# Fitting a helical minibinder to PaREP2b

How do you hold a helix against a surface that mixes oil and charge? On our target, PaREP2b from Thermofilum sp., the site is mostly beta strands, with aromatic and aliphatic side chains beside acids, bases and glycines. A binder must cover the nonpolar patches without stranding the charges.

The target: MAWRLSKFAARIELARKLRERGFYVRWHAYEFLLGYRGRLIGTLFLEPSKGRATLYCKRGAPLAEIERALREALSEVAGGVKLEVKEVG

The starting 88-residue minibinder: QEEEELKKELENLEFSPEEREEYTKIIFEAFEKNKNLSPKEVRKNYKKLLKEKLKKAKSKKVKLMAVYFFYYDFPFLIEDFKKWKKLQ

Co-folded model of the target and the binder:
């Protein structure tokens, strides 16, 4: 249930699951700053009330791998979250 | 004290896609310009960088989020990221 990400503990768990998958994670509120494979790659914004998470990422990032890892981590913490990706600049 | 009040304020704000993109660009530019500096150099210079970014930010919500980032988060980010990168 996507609303679970409105809970602080769920966001702690999300950060942990992402770190297990090789991400650098620094987060506060609903914004997750992400690094992957030695590079800062984007910000993941959570909208639990809308059942949505949006990654704003650098052009050229290995998106297929990143999206898969994000979808897996999100599904393990809360079902029903749609992941959207937007490239920045 | 002031950090916690700002965190709570930010948690209650809703950001548009354009505001999130604007914020993300601010973070990336700051990181790229400072990633090779020592933590001391970052702390010495971050207030100047914040003033420049606040003048250019289009949204009050993005300005507030950028204030939090540069004042309470960024001084630690560079060192923290470098440690993580070495373990890759």
């Amino acid at each position: 249930m996507a609303w679970r990400l409105s809970k602080f503990a769920a966001r702690i768990e999300l950060a942990r699951k992402l770190r297990e998958r090789g991400f650098y994670v620094r987060w506060h509120a609903y914004e997750f700053l992400l690094g992957y494979r030695g590079r800062l790659i984007g910000t993941l914004f959570l909208e639990p009330s809308k059942g949505r998470a949006t990654l704003y990422c650098k052009r050229g990032a290995p998106l297929a791998e990143i999206e898969r890892a994000l979808r897996e981590a999100l599904s393990e913490v809360a079902g029903g979250v749609k992941l959207e990706v937007k490239e920045v600049g | 004290q002031e950090e916690e009040e700002l965190k709570k304020e930010l948690e209650n704000l809703e950001f548009s896609p354009e505001e999130r993109e604007e914020y993300t660009k601010i973070i990336f530019e700051a990181f790229e310009k400072n990633k090779n500096l020592s933590p001391k150099e970052v702390r010495k210079n971050y207030k100047k960088l914040l003033k420049e970014k606040l003048k250019k930010a289009k949204s009050k919500k993005v300005k507030l989020m950028a204030v939090y980032f540069f004042y309470y988060d960024f001084p630690f980010l560079i060192e923290d990221f470098k440690k993580w990168k070495k373990l890759q």

Every structure and binding verdict here is computed, not measured. All substitutions are in the binder, and each design is compared with the working design, the best so far. We begin with the binder's second and fourth helices lying against the strands.

## 1. Positions 31 and 68

We change phenylalanine 31 to threonine in helix 2, against target Leu40, and tyrosine 68 to phenylalanine in helix 4, against target His28. The result is a large loss in predicted affinity. Both contacts persist, so the cost may lie in thinner coverage of the leucine or in the missing hydroxyl.

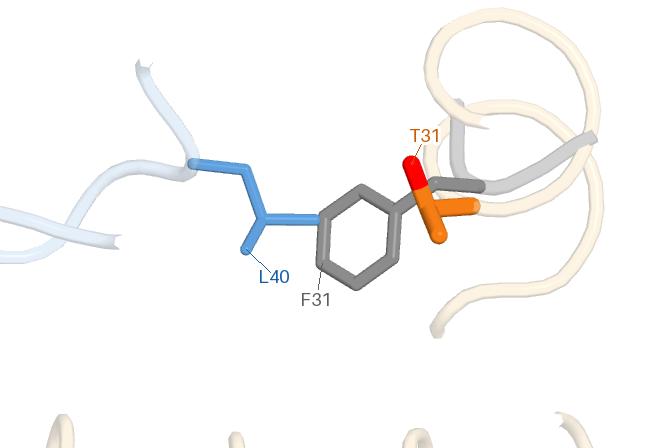
Phenylalanine 31 to threonine beside target Leu40, with the old side chain gray, the new one orange and the target blue. Here and below, any dashes link polar atoms that lie close in one sampled model; only those that persist from model to model count as bonds in the text.

## 2. Positions 20 and 84

Next come arginine 20 to methionine and tryptophan 84 to phenylalanine. The arginine pairs with target Glu47; the tryptophan covers target Phe23, Tyr24, Gly35, Tyr36 and Gly38. The pair appears detrimental to predicted binding. The salt bridge disappears and the smaller ring leaves Tyr36 and Gly38; either could matter.

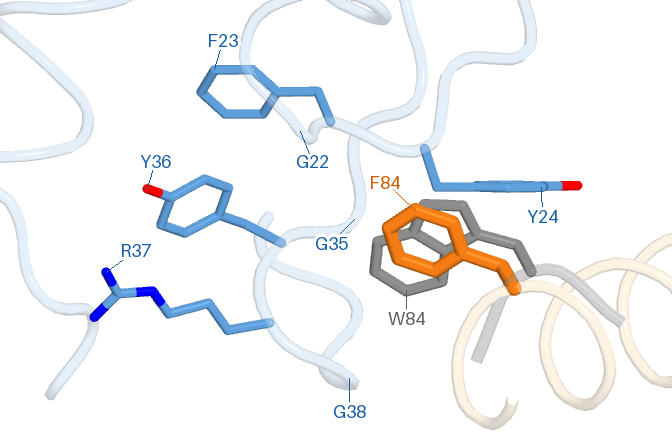
Tryptophan 84 to phenylalanine, with target Phe23, Tyr24, Tyr36 and Gly38.

## 3. Positions 17, 77 and 88

Here we take proline 17 to aspartate, leucine 77 to phenylalanine and glutamine 88 to asparagine. Only the leucine is well engaged, on target Tyr24 and Leu33. Modelled in complex, this variant seems no different as a binder. The aspartate bonds to target Tyr56 and Lys86, the ring adds target Arg26 and Leu40, and the asparagine sits free. More contacts need not mean a better design.

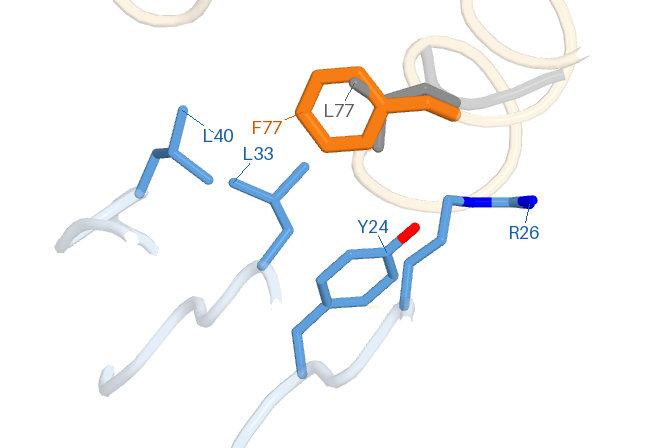
Leucine 77 to phenylalanine among target Tyr24, Arg26, Leu33 and Leu40.

## 4. Positions 17, 80 and 84

Now proline 17 to aspartate and tryptophan 84 to phenylalanine join aspartate 80 to glutamate, where the original acid bonds to target Tyr24 and Arg26. Swapped into the working design, they impair predicted binding. Positions 80 and 84 keep their partners and position 17 gains bonds, so the contacts leave this unexplained.

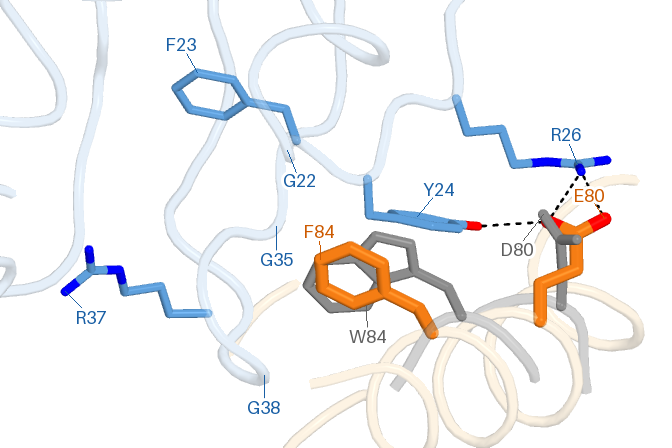
Tryptophan 84 to phenylalanine and aspartate 80 to glutamate, near target Tyr24 and Arg26.

## 5. Positions 28, 66 and 80

We combine phenylalanine 28 to leucine, alanine 66 to leucine and aspartate 80 to glutamate. The phenylalanine rests on target Leu40, Ile41, Gly42 and Lys58; the alanine has no lasting target contact. Predicted affinity rises, and this becomes the working design. Binder Leu28 touches only Leu40 and Gly42, Leu66 remains unengaged, and Glu80 keeps the aspartate's bonds. Perhaps the helices seat better, but no single substitution can claim the gain.

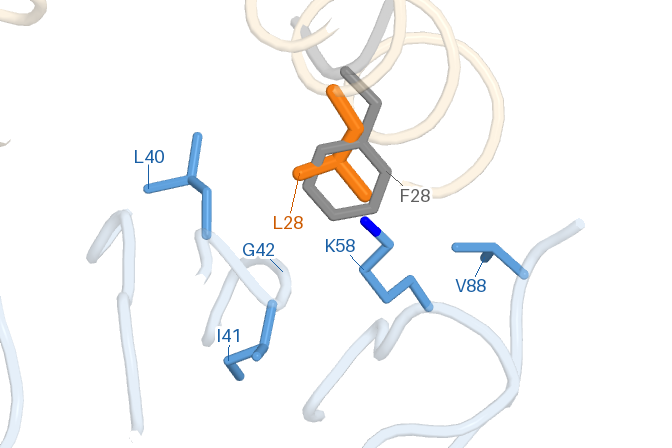
Phenylalanine 28 to leucine, with target Leu40, Ile41, Gly42 and Lys58.

## 6. Positions 23, 25 and 80

Consider tyrosine 23 to lysine, lysine 25 to arginine and glutamate 80 to arginine. The old residues meet target Glu31 and Phe45, Val88, and Tyr24 and Arg26, respectively. The combination appears harmful to modelled binding. Binder Lys23 pairs with Glu31 but abandons Phe45, Arg25 loses contact, and Arg80 faces target Arg26, probably replacing attraction with repulsion.

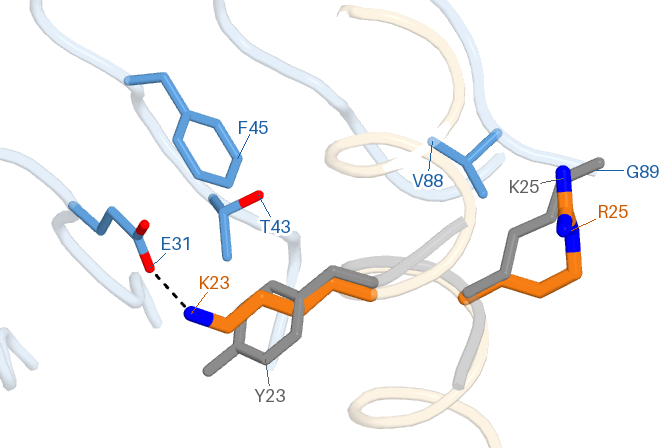
Tyrosine 23 to lysine and lysine 25 to arginine, with target Glu31, Phe45 and Val88.

## 7. Positions 11 and 77

We try glutamate 11 to aspartate, in helix 1 against target Ala29, with leucine 77 to histidine, over target Tyr24 and Leu33. In the model, this is seemingly a much weaker binder. The shorter acid only grazes Ala29. The histidine hydrogen-bonds to Tyr24 while binder Glu80 loses its own bond there, suggesting that a polar ring disturbs this patch.

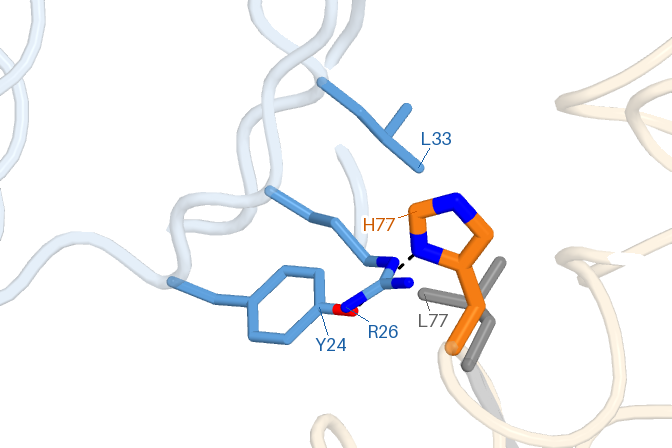
Leucine 77 to histidine beside target Tyr24, Arg26 and Leu33.

## 8. Positions 20 and 21

In helix 2 we change arginine 20 to lysine and glutamate 21 to lysine. The arginine contacts target Phe45, Glu47 and Tyr56; the glutamate lies on target Tyr56 and Val88. Together they boost predicted binding, and we carry both forward. Binder Lys20 keeps the salt bridge and Lys21 the packing. Added positive charge may suit the nearby target acids, though the contacts barely change.

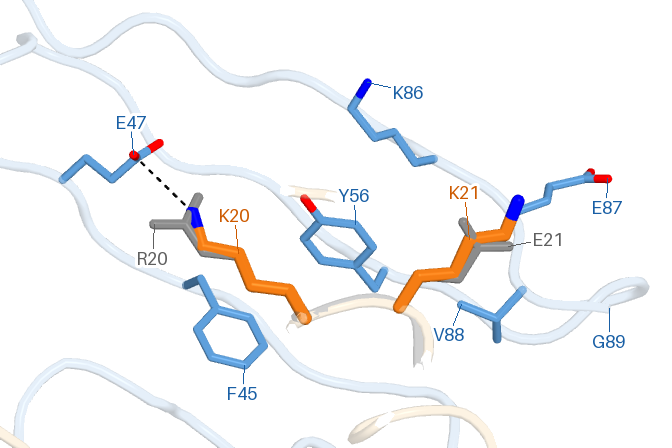
Arginine 20 to lysine and glutamate 21 to lysine, with target Phe45, Glu47, Tyr56 and Val88.

## 9. Positions 31 and 77

Next, phenylalanine 31 to tyrosine, on target Leu40, accompanies leucine 77 to phenylalanine, on target Tyr24 and Leu33. Predicted affinity falls. The ring at 77 again reaches more residues, but binder Tyr72 loses a backbone hydrogen bond with target Arg26. The extra bulk may displace its neighbours.

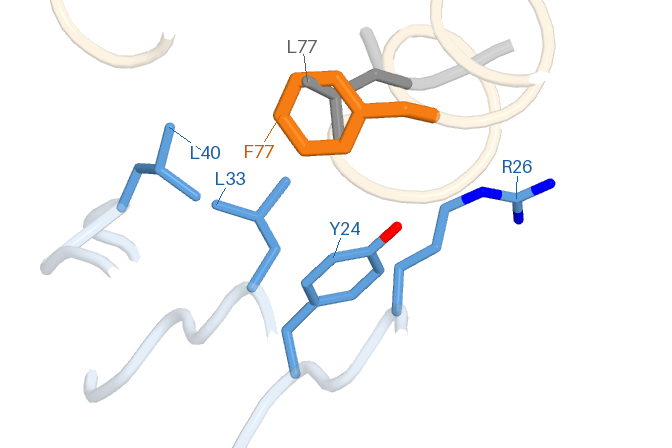
Leucine 77 to phenylalanine, with target Tyr24, Arg26, Leu33 and Leu40.

## 10. Positions 77 and 84

We pair leucine 77 to phenylalanine with tryptophan 84 to phenylalanine; both original residues touch target Tyr24. This appears strongly detrimental to predicted binding. Binder Phe84 misses target Gly38, and binder Tyr72 again loses its backbone bond. Resizing both side chains may unsettle helix 4.

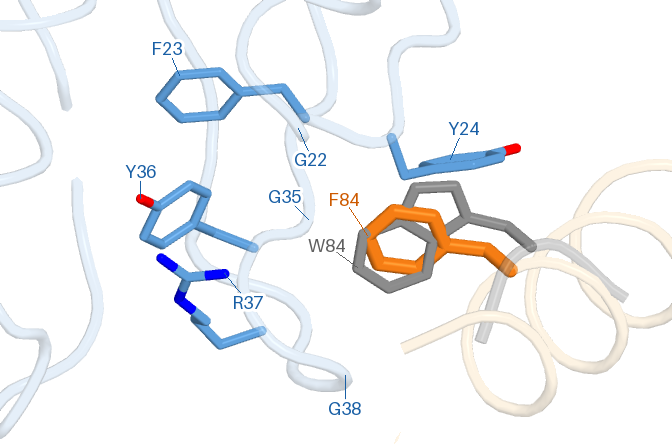
Tryptophan 84 to phenylalanine near target Tyr24, Gly35 and Gly38.

## 11. Positions 15 and 81

Now we take phenylalanine 15 to leucine, in a loop without stable target contact, and phenylalanine 81 to methionine, against target Tyr24, Gly38, Arg39 and Leu40. The modelled variant seems to bind about as well. Methionine keeps all but Gly38, so a flexible nonpolar chain can apparently stand in for this ring.

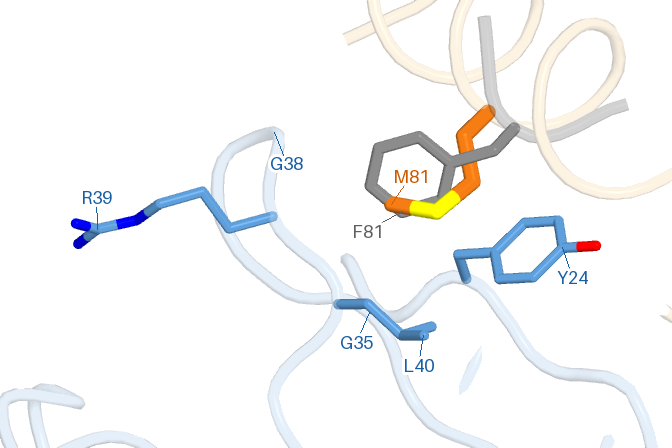
Phenylalanine 81 to methionine, with target Tyr24, Gly38, Arg39 and Leu40.

## 12. Positions 17, 77 and 84

We revisit leucine 77 to phenylalanine and tryptophan 84 to phenylalanine, adding proline 17 to aspartate, where the proline brushes target Tyr56. Placed in the working design, the trio weakens predicted binding. The loss is smaller than in design 10, possibly because the aspartate bonds to target Tyr56 and Lys86.

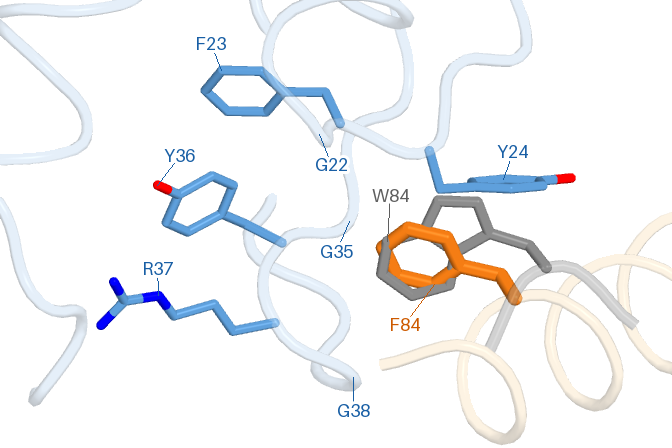
Tryptophan 84 to phenylalanine beside target Phe23, Tyr24 and Tyr36.

## 13. Positions 73 and 84

Here aspartate 73 to valine, at a salt bridge with target Arg26, joins tryptophan 84 to phenylalanine. Predicted affinity stays about level. Valine scarcely reaches Arg26, and the smaller ring leaves target Gly38. The bridge may be dispensable while binder Glu80 holds that arginine, or the two substitutions may offset each other.

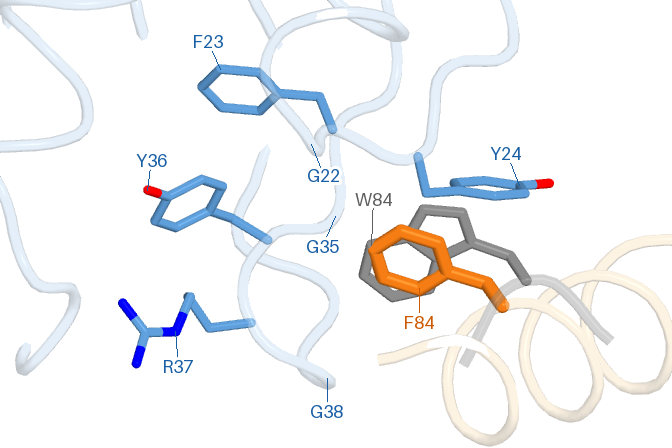
Tryptophan 84 to phenylalanine, with target Gly35, Tyr36 and Gly38.

## 14. Positions 31, 73 and 84

To aspartate 73 to valine and tryptophan 84 to phenylalanine we add phenylalanine 31 to tyrosine, over target Leu40. The set appears inconsequential for predicted binding. Tyrosine keeps that contact, and comparison with design 13 suggests its hydroxyl is tolerated, turning suspicion in design 9 toward position 77.

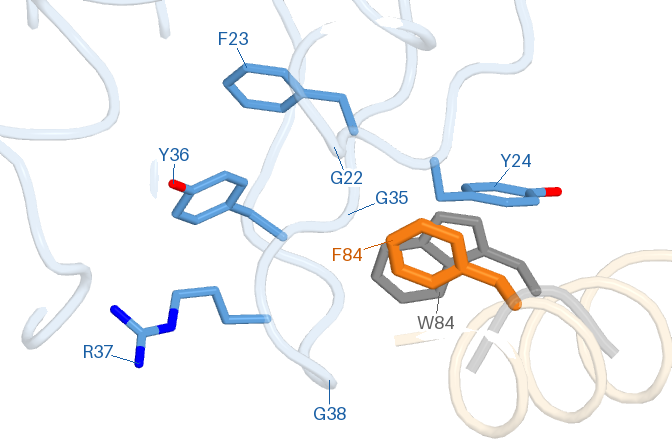
Tryptophan 84 to phenylalanine near target Gly22, Phe23 and Tyr24.

## 15. Positions 20, 80 and 84

We try lysine 20 to threonine, glutamate 80 to aspartate and tryptophan 84 to phenylalanine. The lysine pairs with target Glu47, the glutamate with target Arg26. The modelled complex suggests a weaker binder. Aspartate keeps its bonds, but the ring loses target Phe23, and threonine trades the salt bridge for a hydrogen bond to target Tyr56. As in design 2, losing that charge may contribute.

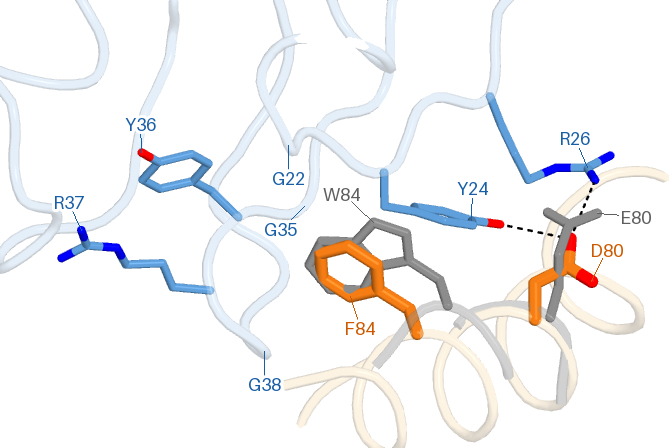
Tryptophan 84 to phenylalanine and glutamate 80 to aspartate, with target Tyr24, Arg26 and Tyr36.

## 16. Positions 24, 77 and 80

Take threonine 24 to asparagine, leucine 77 to arginine and glutamate 80 to asparagine. The threonine hydrogen-bonds to target Thr43; the others flank target Tyr24. These substitutions sharply impair predicted binding. Binder Asn24 still bonds to Thr43, and Arg77 finds target Glu31. But Arg77 also approaches target Arg26, whose salt bridge from position 80 is gone, so repulsion is a likely cost.

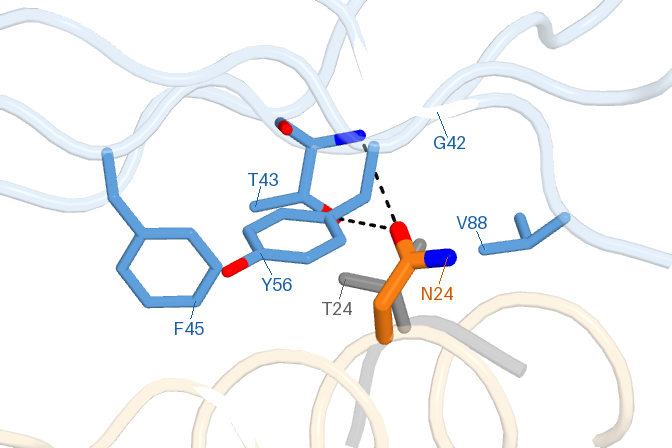
Threonine 24 to asparagine, with target Thr43, Tyr56 and Val88.

## 17. Positions 21, 27 and 76

We change lysine 21 to isoleucine, isoleucine 27 to proline and phenylalanine 76 to leucine. The lysine rests on target Tyr56 and Val88; the others make only glancing contacts. Predicted affinity drops steeply. Binder Ile21 keeps both partners, yet distant contacts vanish, including binder Met65 with target Phe45. Proline, lacking a backbone NH, plausibly distorts helix 2.

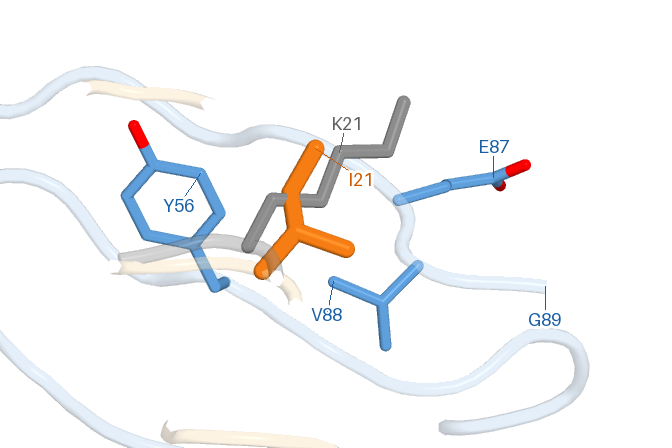
Lysine 21 to isoleucine beside target Tyr56 and Val88.

## What this target wants

The best overall is design 8, carrying Lys20, Lys21, Leu28, Leu66 and Glu80. Its interface is confidently modelled, and it is predicted to bind far better than the start.

Its sequence: QEEEELKKELENLEFSPEEKKEYTKIILEAFEKNKNLSPKEVRKNYKKLLKEKLKKAKSKKVKLMLVYFFYYDFPFLIEEFKKWKKLQ

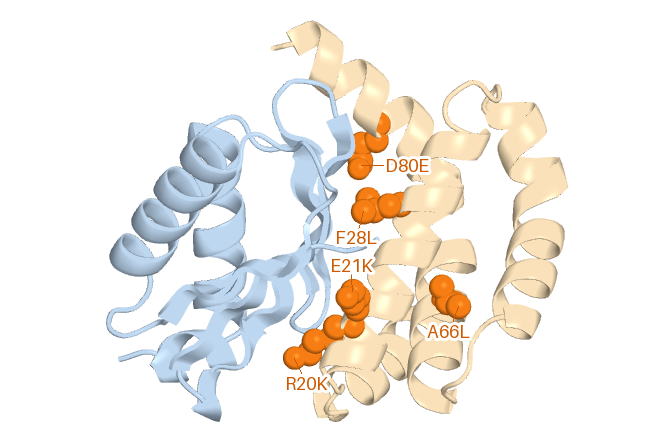
The final complex, with the target pale blue, the binder pale orange and the substituted side chains as orange spheres.

Because substitutions came in groups, these preferences are inferences. On binder helix 2, the predictions favor a positive charge at 20 for target Glu47, lysine at 21, a hydrogen-bonding side chain at 24 for target Thr43, and leucine at 28 with an aromatic at 31 around target Leu40.

On helix 4, they favor leucine at 77 over target Tyr24 and Leu33, an acid at 80 for target Arg26, and a sizeable nonpolar residue at 81. Tryptophan is the safer choice at 84: phenylalanine is sometimes tolerated but never features in a gain. The predictions discourage positive charge beside target Arg26, polar or bulkier side chains at 77, and proline in the middle of helix 2.